The binder covers a stretch of the surface of a phosphoesterase from Lachnospiraceae that includes an exposed β-strand edge, the neighboring loops and the end of a helix. Nonpolar side chains there lie among charged ones, many of them acidic.

Target sequence: MKKILVLSDSHGEVDAMVQAVHLENPDMVIHLGDCMRDATRLKQQCPEIVLEQVPGNCDLSMDVCTRVLLVSGMPIMICHGHEYGVKMGLLGLRLKAEELGVKAVLFGHTHRVFYEDLNGIIYLNPGSIGSPPYEISPSYGILTVDGQNEKIRYDVKYLEDVVC

The starting design, a 75-residue minibinder: QKKKKKKKFFKRILYVLIRILYYMIRRGQRKMIITISEDDFERLKEYLDDEAFEELLRLFKQNGVRIRVFKDKNQ

Computed backbone of the complex, before any changes:
Amino acid sequence: MKKILVLSDSHGEVDAMVQAVHLENPDMVIHLGDCMRDATRLKQQCPEIVLEQVPGNCDLSMDVCTRVLLVSGMPIMICHGHEYGVKMGLLGLRLKAEELGVKAVLFGHTHRVFYEDLNGIIYLNPGSIGSPPYEISPSYGILTVDGQNEKIRYDVKYLEDVVC
Amino acid sequence: QKKKKKKKFFKRILYVLIRILYYMIRRGQRKMIITISEDDFERLKEYLDDEAFEELLRLFKQNGVRIRVFKDKNQ
């Protein structure tokens, strides 16, 4: 059983991410971009974490690179989402995920929480930990991977609710 | 039963890797990064014989797939 903290769109707010790490004590942290330098700063403050990160649209990436993480044998696609036009819809992302045979897709970019389970694939956007929409609390995702039972569960938490 | 569960687990990892390799062969010159824990990587290596493991790595490299290996938090 692996607990994954999913962070995205931090936009300079490293303290919120440090707080989420301490609250959740995850086995792994995934940062979905905007910006990679924030994830680097998180690792500097929490050097014990296992961190995976992807470039966002602010990170000046020239090439589209497909990224798949194997957690307990479960394939998870990770991206920022700008590469697949997720602000316009999820069709491109869903086609890619189905062709690759992944069990989950983690993405950001929209700064809005999104989750669904469609045809055995989980799609999760944790929202923005650093720059959420007006009147919405900073948020993060949790992915629980059970390789023995081949199950993935997901949750989204709002930092305001956890701290109380 | 543990031996049977471990064999099924690594058979699943291998199936995922072969499916990805097939995808990459069909798509041509695309870039992919596959990230796997050091424990799972070493166990996969032990599960396959040396020749099969080296051939798998060669095929990934030939098809634009980079393998990243990370250490688990509690090692």
């Amino acid at each position: 059983m692996k607990k994954i903290l999913v962070l995205s769109d931090s936009h300079g707010e490293v303290d919120a991410m440090v707080q989420a790490v301490h609250l959740e004590n995850p086995d792994m942290v995934i940062h979905l971009g905007d910006c990679m330098r924030d994830a680097t700063r998180l690792k500097q403050q929490c050097p014990e974490i296992v961190l995976e990160q992807v470039p966002g649209n602010c990170d000046l990436s020239m090439d589209v690179c497909t990224r798949v993480l194997l957690v307990s044998g479960m394939p998870i696609m990770i991206c920022h989402g700008h590469e697949y036009g997720v602000k316009m819809g999820l069709l491109g992302l869903r086609l890619k995920a189905e062709e690759l045979g992944v069990k989950a897709v983690l993405f950001g970019h929209t700064h809005r929480v999104f989750y669904e389970d469609l045809n055995g694939i989980i799609y999760l956007n944790p929202g923005s930990i650093g720059s959420p929409p007006y009147e919405i609390s900073p948020s993060y995702g949790i992915l629980t991977v059970d390789g023995q039972n081949e199950k993935i569960r997901y949750d989204v938490k709002y930092l305001e609710d956890v701290v109380c | 039963q543990k031996k049977k569960k471990k064999k099924k687990f690594f058979k699943r990892i291998l199936y995922v890797l072969i499916r990805i390799l097939y995808y990459m062969i069909r798509r041509g010159q695309r870039k992919m990064i596959i990230t796997i824990s050091e424990d799972d990587f070493e166990r996969l290596k032990e599960y396959l014989d040396d020749e099969a493991f080296e051939e798998l790595l060669r095929l990934f490299k030939q098809n634009g797939v980079r393998i990243r290996v990370f250490k688990d938090k509690n090692q």

The binder's first strand pairs with the target strand around T66 to L70. Its first helix runs from target E150 to the patch around K96 and E99, and its second strand lies over target E52 and M28. All structures and binding effects here are model predictions, and experiments might show something different. Each trial mutates the parent, meaning the best design so far.

Trial 1. What do the binder strand mutations K31->E, I33->Y and R68->E do?

Prediction: They are strongly disfavored by the calculation, and no reliable complex emerges. In the parent, K31 and R68 form salt bridges with target D63 and E52, while I33 rests against target C65 and R67. Both charge reversals would put acid beside acid, a plausible cause.

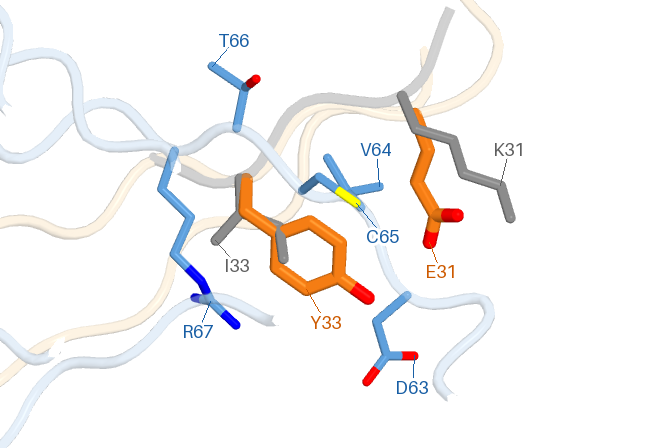
Binder I33->Y and K31->E near target D63, C65 and R67, with old side chains gray, new ones orange and target residues blue. Each close-up shows one of several predicted models, with close polar atoms joined by dashes; the text counts only contacts that most of the models share.

Trial 2. How does the binder fare with R19->I and R27->V in the first helix, plus K31->Y?

Prediction: Predicted affinity decreases sharply. Position 19 loses its hydrogen bond to the backbone of target E98, and position 27 its salt bridge to target E99. Y31 leans on target V64, giving up D63 and the backbone pairing with T66. The new nonpolar contacts apparently cannot replace these polar ones.

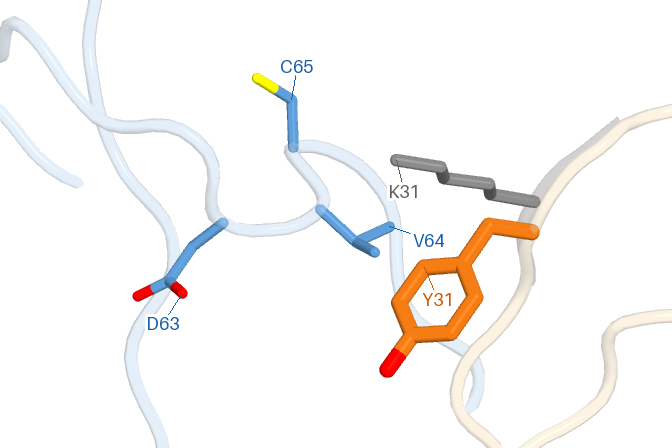
Binder K31->Y beside target D63, V64 and C65.

Trial 3. What follows from the helical mutations K11->E, I13->T, Y23->M and L57->I?

Prediction: The set is predicted to be harmful. M23 still lies against target E99 and L100 but lacks tyrosine's hydroxyl and loses the hydrogen bond to K96. The smaller T13 only grazes target G73. Positions 11 and 57 have no lasting target contact before or after.

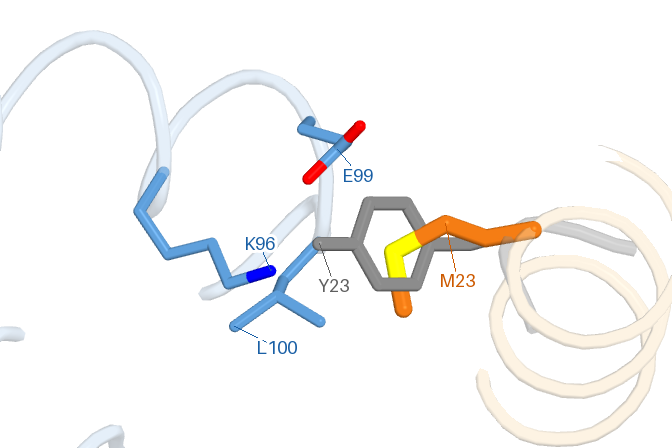
Binder Y23->M with target K96, E99 and L100.

Trial 4. What is the effect of K8->R and R27->K in the first helix, with S37->N in the first strand?

Prediction: Predicted affinity increases, and this design becomes the parent. R8 forms a salt bridge with target E150, which K8 only brushed. K27 preserves the bridge to target E99, and N37, like the serine, hardly meets target L70. The new charge pair may help, although a similar one from K8 appeared in trial 3 without a net gain.

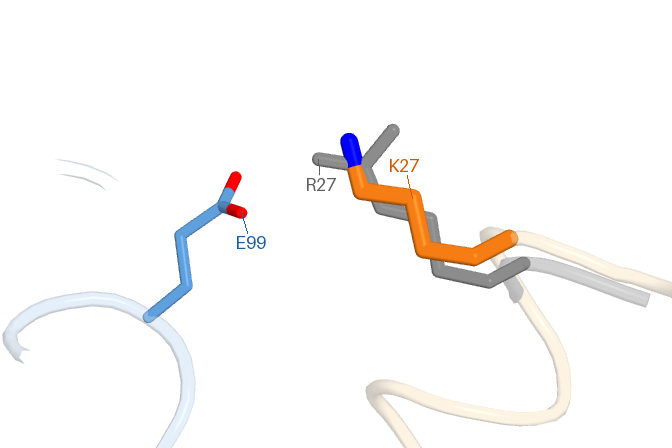
Binder R27->K beside target E99.

Trial 5. How does the first helix respond to V16->S, R19->H and Y23->Q?

Prediction: The calculation disfavors the combination. S16 largely lets go of target P75, and H19 bonds to the backbone of target E99 in place of E98. Q23 touches E99 but loses target K96 and L100. Smaller, polar side chains probably cover this surface less well.

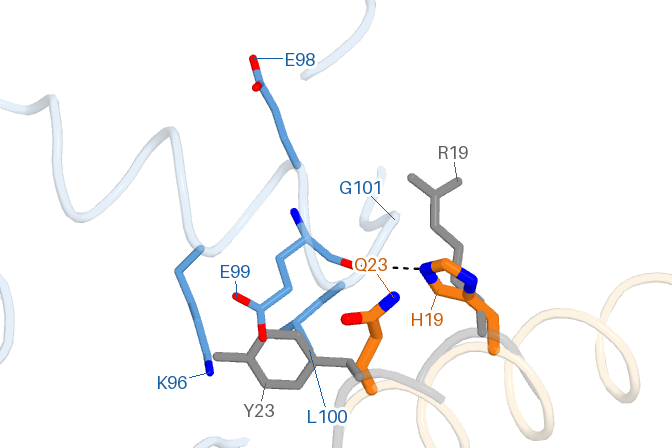
Binder R19->H and Y23->Q near target K96, E98, E99 and L100.

Trial 6. What happens with R12->T and V16->L in the first helix, and K31->H and I33->F in the first strand?

Prediction: These are predicted to be severely damaging, leaving the binder's placement uncertain. The parent's R12 bridges to target E150 and bonds to the backbone of S72 and G147, a span too long for threonine. Histidine is also unlikely to keep the charge pair with target D63.

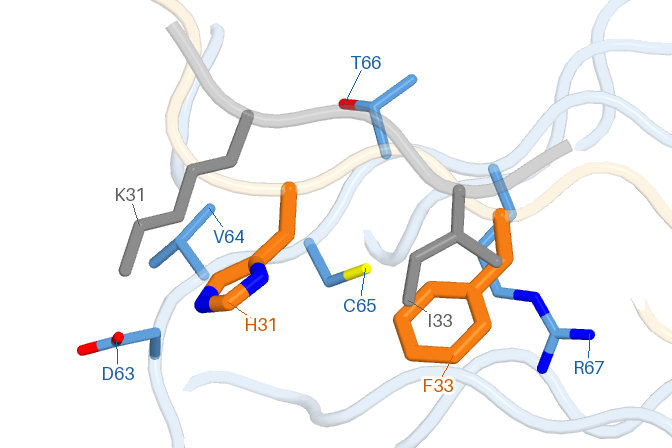
Binder I33->F and K31->H along target D63 to R67.

Trial 7. Where do the strand mutations K31->R, I36->F and F70->V lead?

Prediction: To a decrease in predicted affinity. R31 keeps the bridge to target D63, and F36 still sits on target L70. V70, however, gives up the ring's packing against target M28, V50 and L69, and binder D72 loses its bridge to target K2. Those losses are the likelier explanation.

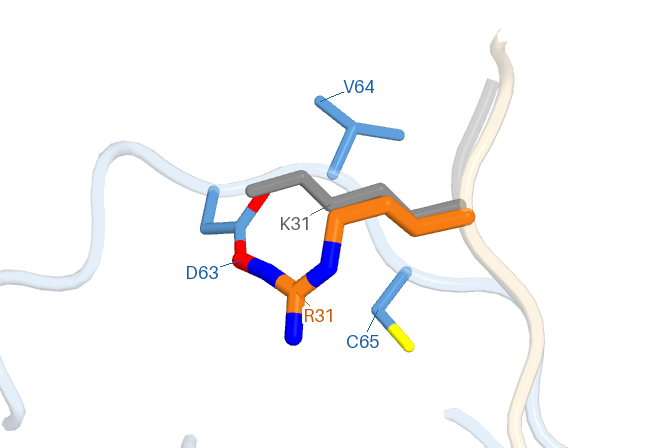
Binder K31->R with target D63, V64 and C65.

Trial 8. What comes of the smaller side chains in R19->A, K31->A and I33->V?

Prediction: Predicted affinity falls steeply. A19 no longer reaches the target, and A31 loses the bridge to target D63. Neither A31 nor V33 keeps its backbone bond to target T66, suggesting that this end of the strand pairing loosens.

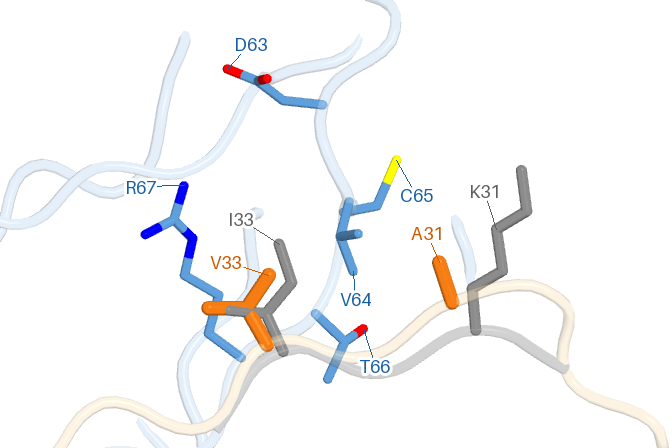
Binder I33->V and K31->A along target D63 to R67.

Trial 9. How are R19->Q and R26->H in the first helix, with I36->A, judged?

Prediction: Together they are predicted to be very harmful. Q19 only skims target E99 to G101 and misses the E98 backbone, perhaps because glutamine is shorter than arginine. H26 loses a marginal contact with target E99. A36 still meets target L70, though with less nonpolar surface to offer.

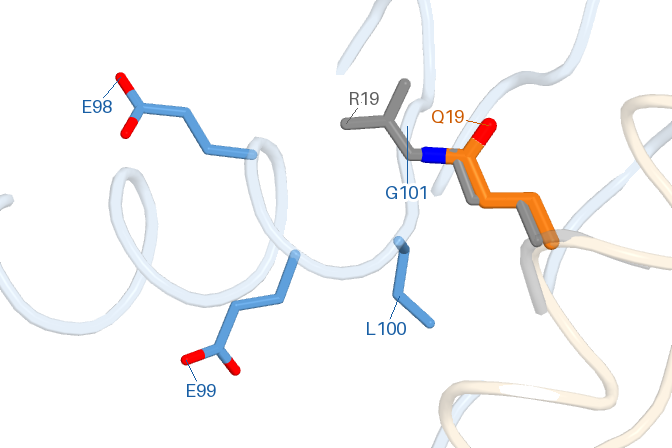
Binder R19->Q near target E98 to G101.

Trial 10. What results from I20->V in the first helix, with T35->R and R68->E on the two strands?

Prediction: The calculation strongly disfavors them. The charges find new partners: R35 takes over target E52, and E68 pairs with target R67. V20 settles against target L100. But R35 also sits near the positive R67, and the binder loses K31's backbone bond to target T66 and F70's contact with target V50. New salt bridges need not improve the overall fit.

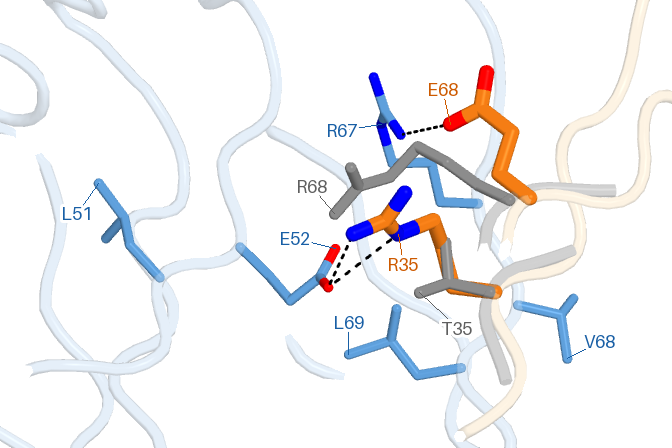
Binder T35->R and R68->E with target E52, R67 and L69.

Trial 11. What about F9->V, R12->P and R19->Y in the first helix, with R30->K in the following loop?

Prediction: The set is predicted to be highly damaging, and no dependable binding geometry is found. It removes the arginines that bond to target E150 and the E98 backbone. Proline, lacking a backbone NH, may also distort the helix.

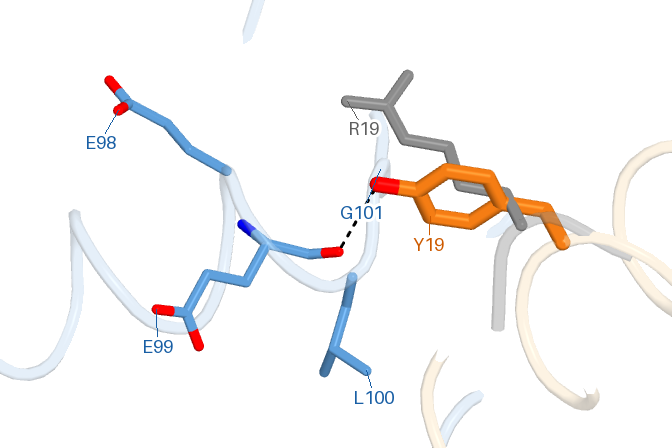
Binder R19->Y near target E98 to G101.

Trial 12. How do R19->H, K31->L and I36->V compare with the parent?

Prediction: Predicted affinity decreases. H19 bonds to the backbone of target L100 instead of E98. L31 keeps the backbone pairing and touches target C65, but cannot form a salt bridge with D63. V36 stays on target L70. New hydrogen bonds from binder Q29 to target T66 and K96 apparently do not compensate.

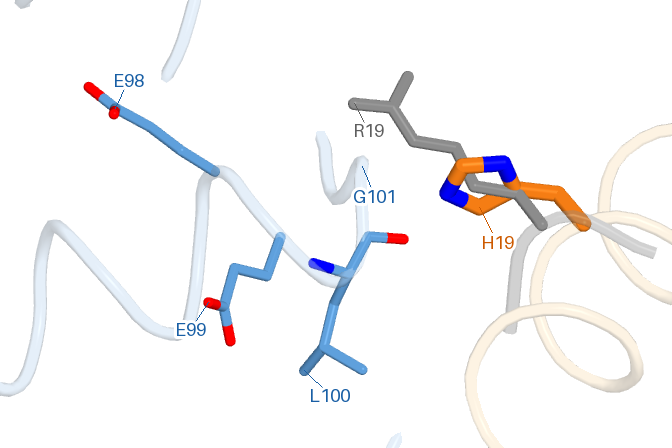
Binder R19->H near target E98 to G101.

Trial 13. What do K27->R and the strand mutations M32->A, I33->Y and F70->D bring?

Prediction: They are heavily disfavored by the calculation, which cannot place the binder with confidence. A32 offers little to target T66, where methionine packed, and D70 would put a charge on the nonpolar patch of target M28, V50 and L69. Tyrosine may also be too bulky at position 33.

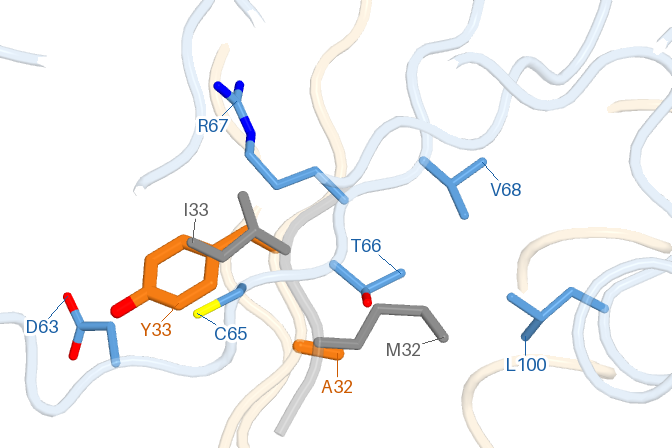
Binder I33->Y and M32->A near target C65, T66 and R67.

Trial 14. What is expected of R19->K, Y23->D, M32->E and F70->W?

Prediction: A large drop in predicted affinity, with no trustworthy complex. D23 would bring a negative charge toward target E99, and E32 replaces a nonpolar contact with target T66. Whether tryptophan alone could fit at position 70 remains open.

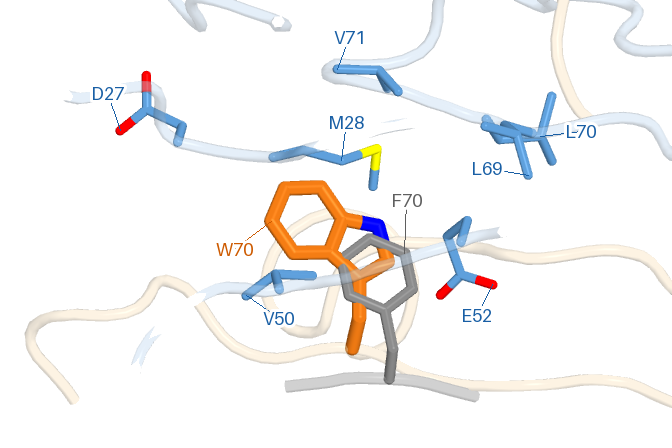
Binder F70->W near target M28, V50 and L69.

Trial 15. How does the design change with Y23->W, K27->Q, N37->T and R68->K?

Prediction: The mutations are predicted to be very damaging. W23 covers the same target residues as tyrosine but lacks its hydrogen bond to K96, and neutral Q27 loses target E99. K68 keeps target E52 while lying near the like-charged R67. T37 gains a backbone bond to target L70, but binder K31 and M32 lose their hold on target T66.

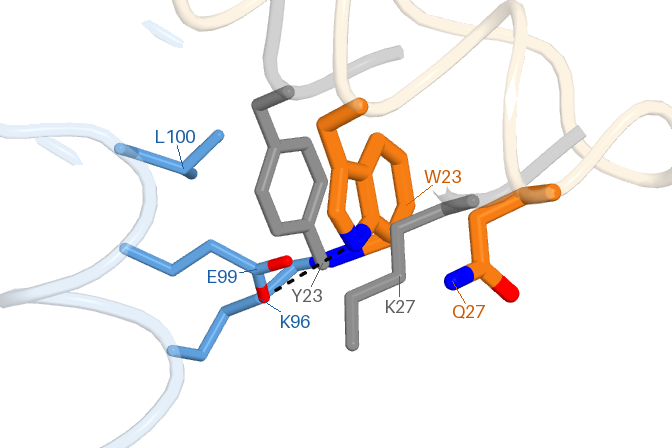
Binder Y23->W and K27->Q with target K96, E99 and L100.

Trial 16. What happens with the helical mutations I20->K and D40->I, alongside R68->E?

Prediction: Predicted affinity decreases greatly, and the binding mode is unresolved. K20 would place a charge near the nonpolar target V68 and L100, while E68 cannot keep the bridge to target E52. Either could contribute. The replaced D40 only grazed target S72 and G73.

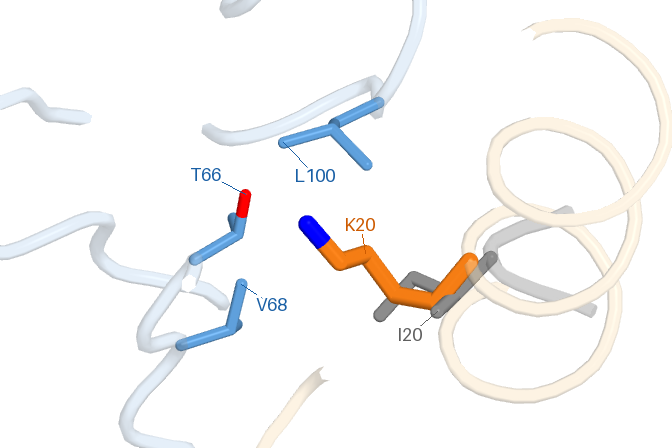
Binder I20->K near target T66, V68 and L100, with the variant laid onto the parent's pose.

Trial 17. What is the outcome of L17->H, K31->F, I36->L and R68->L?

Prediction: The group is predicted to be extremely harmful, yielding no credible complex. Nonpolar F31 and L68 cannot form the salt bridges to target D63 and E52. H17 also brings a polar ring near target L70.

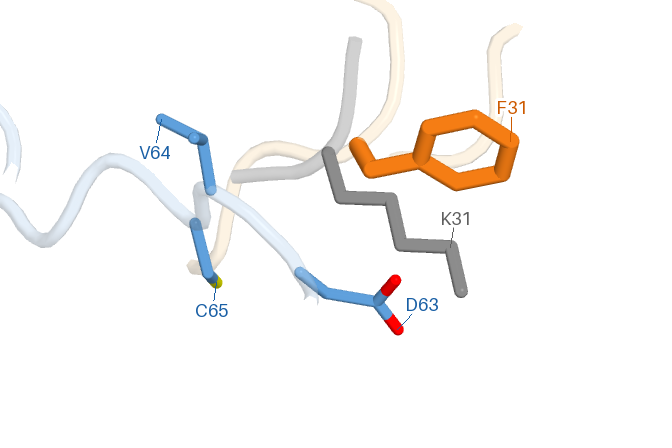
Binder K31->F near target D63 to C65, with the variant laid onto the parent's pose.

Trial 18. How do Y23->M, K31->M, T35->K and I36->V perform?

Prediction: The calculation strongly disfavors them and gives no reliable placement. The methionines cannot reproduce the polar links to target K96 and D63. K35 swaps a compact, strand-favoring threonine on target L69 for a long cation that may be repelled by target R67.

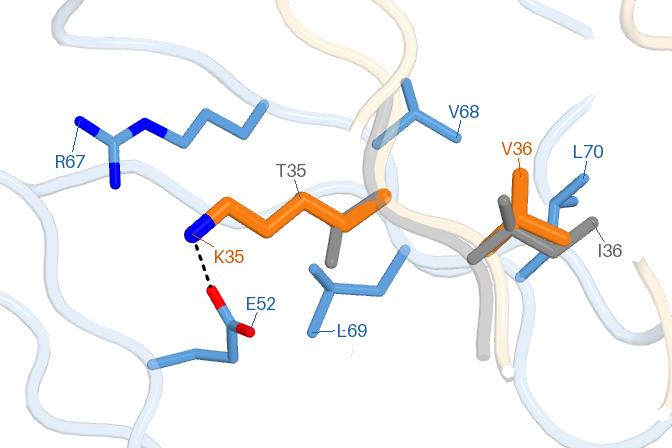
Binder T35->K and I36->V near target E52, R67, L69 and L70.

Trial 19. What follows from F9->I and Y15->K in the first helix, N37->S in the first strand and D72->L in a loop?

Prediction: The combination is predicted to be advantageous and is kept. L72 trades a salt bridge with target K2 for packing against K2 and M28. S37, the starting residue restored, now makes a backbone bond to target L70. Binder T35 and D40 gain hydrogen bonds to target E52 and the S72 backbone. I9 leaves target S72 and G73, and position 15 remains out of contact. Better packing and longer strand pairing may explain the gain, though no mutation is isolated.

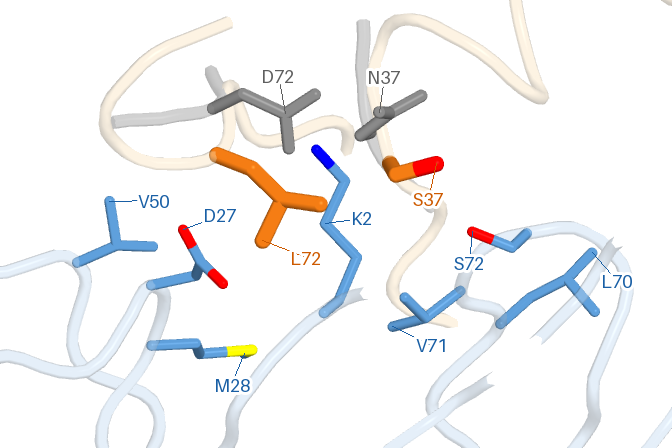
Binder D72->L and N37->S near target K2, M28 and L70.

This is the best design overall. It differs from the start by K8->R, F9->I, Y15->K, R27->K and D72->L, and its interface is predicted with confidence, although R8's bridge to target E150 is no longer evident.

Final sequence: QKKKKKKRIFKRILKVLIRILYYMIRKGQRKMIITISEDDFERLKEYLDDEAFEELLRLFKQNGVRIRVFKLKNQ

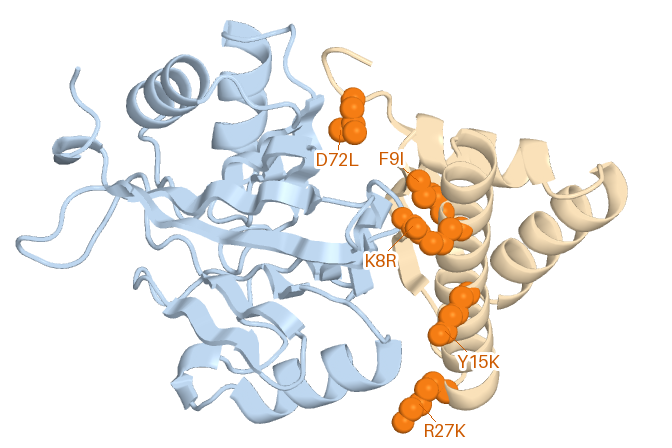
The whole final complex, with the target pale blue, the binder pale orange and side chains that differ from the start as orange spheres.

Because every trial combines mutations, preferences at single positions are inferences. The predictions favor a binder strand paired with target T66 to L70, with isoleucine at binder positions 33 and 36, methionine at 32 and threonine at 35. Around it they favor positive side chains facing the target's acids: binder R12 at E150, lysine or arginine at 27 for E99, K31 at D63 and R68 at E52.

On the first helix, they favor R19, which reaches the backbone of target E98, and Y23, which both packs and hydrogen-bonds to target K96. Binder V16 on target P75, and binder F70 and L72 around target M28, supply nonpolar cover.

The predictions argue against neutralizing or reversing those positive charges, replacing R19 or Y23, placing aromatic rings at 33 or long cations at 35, and shrinking or charging the side chain at binder position 70.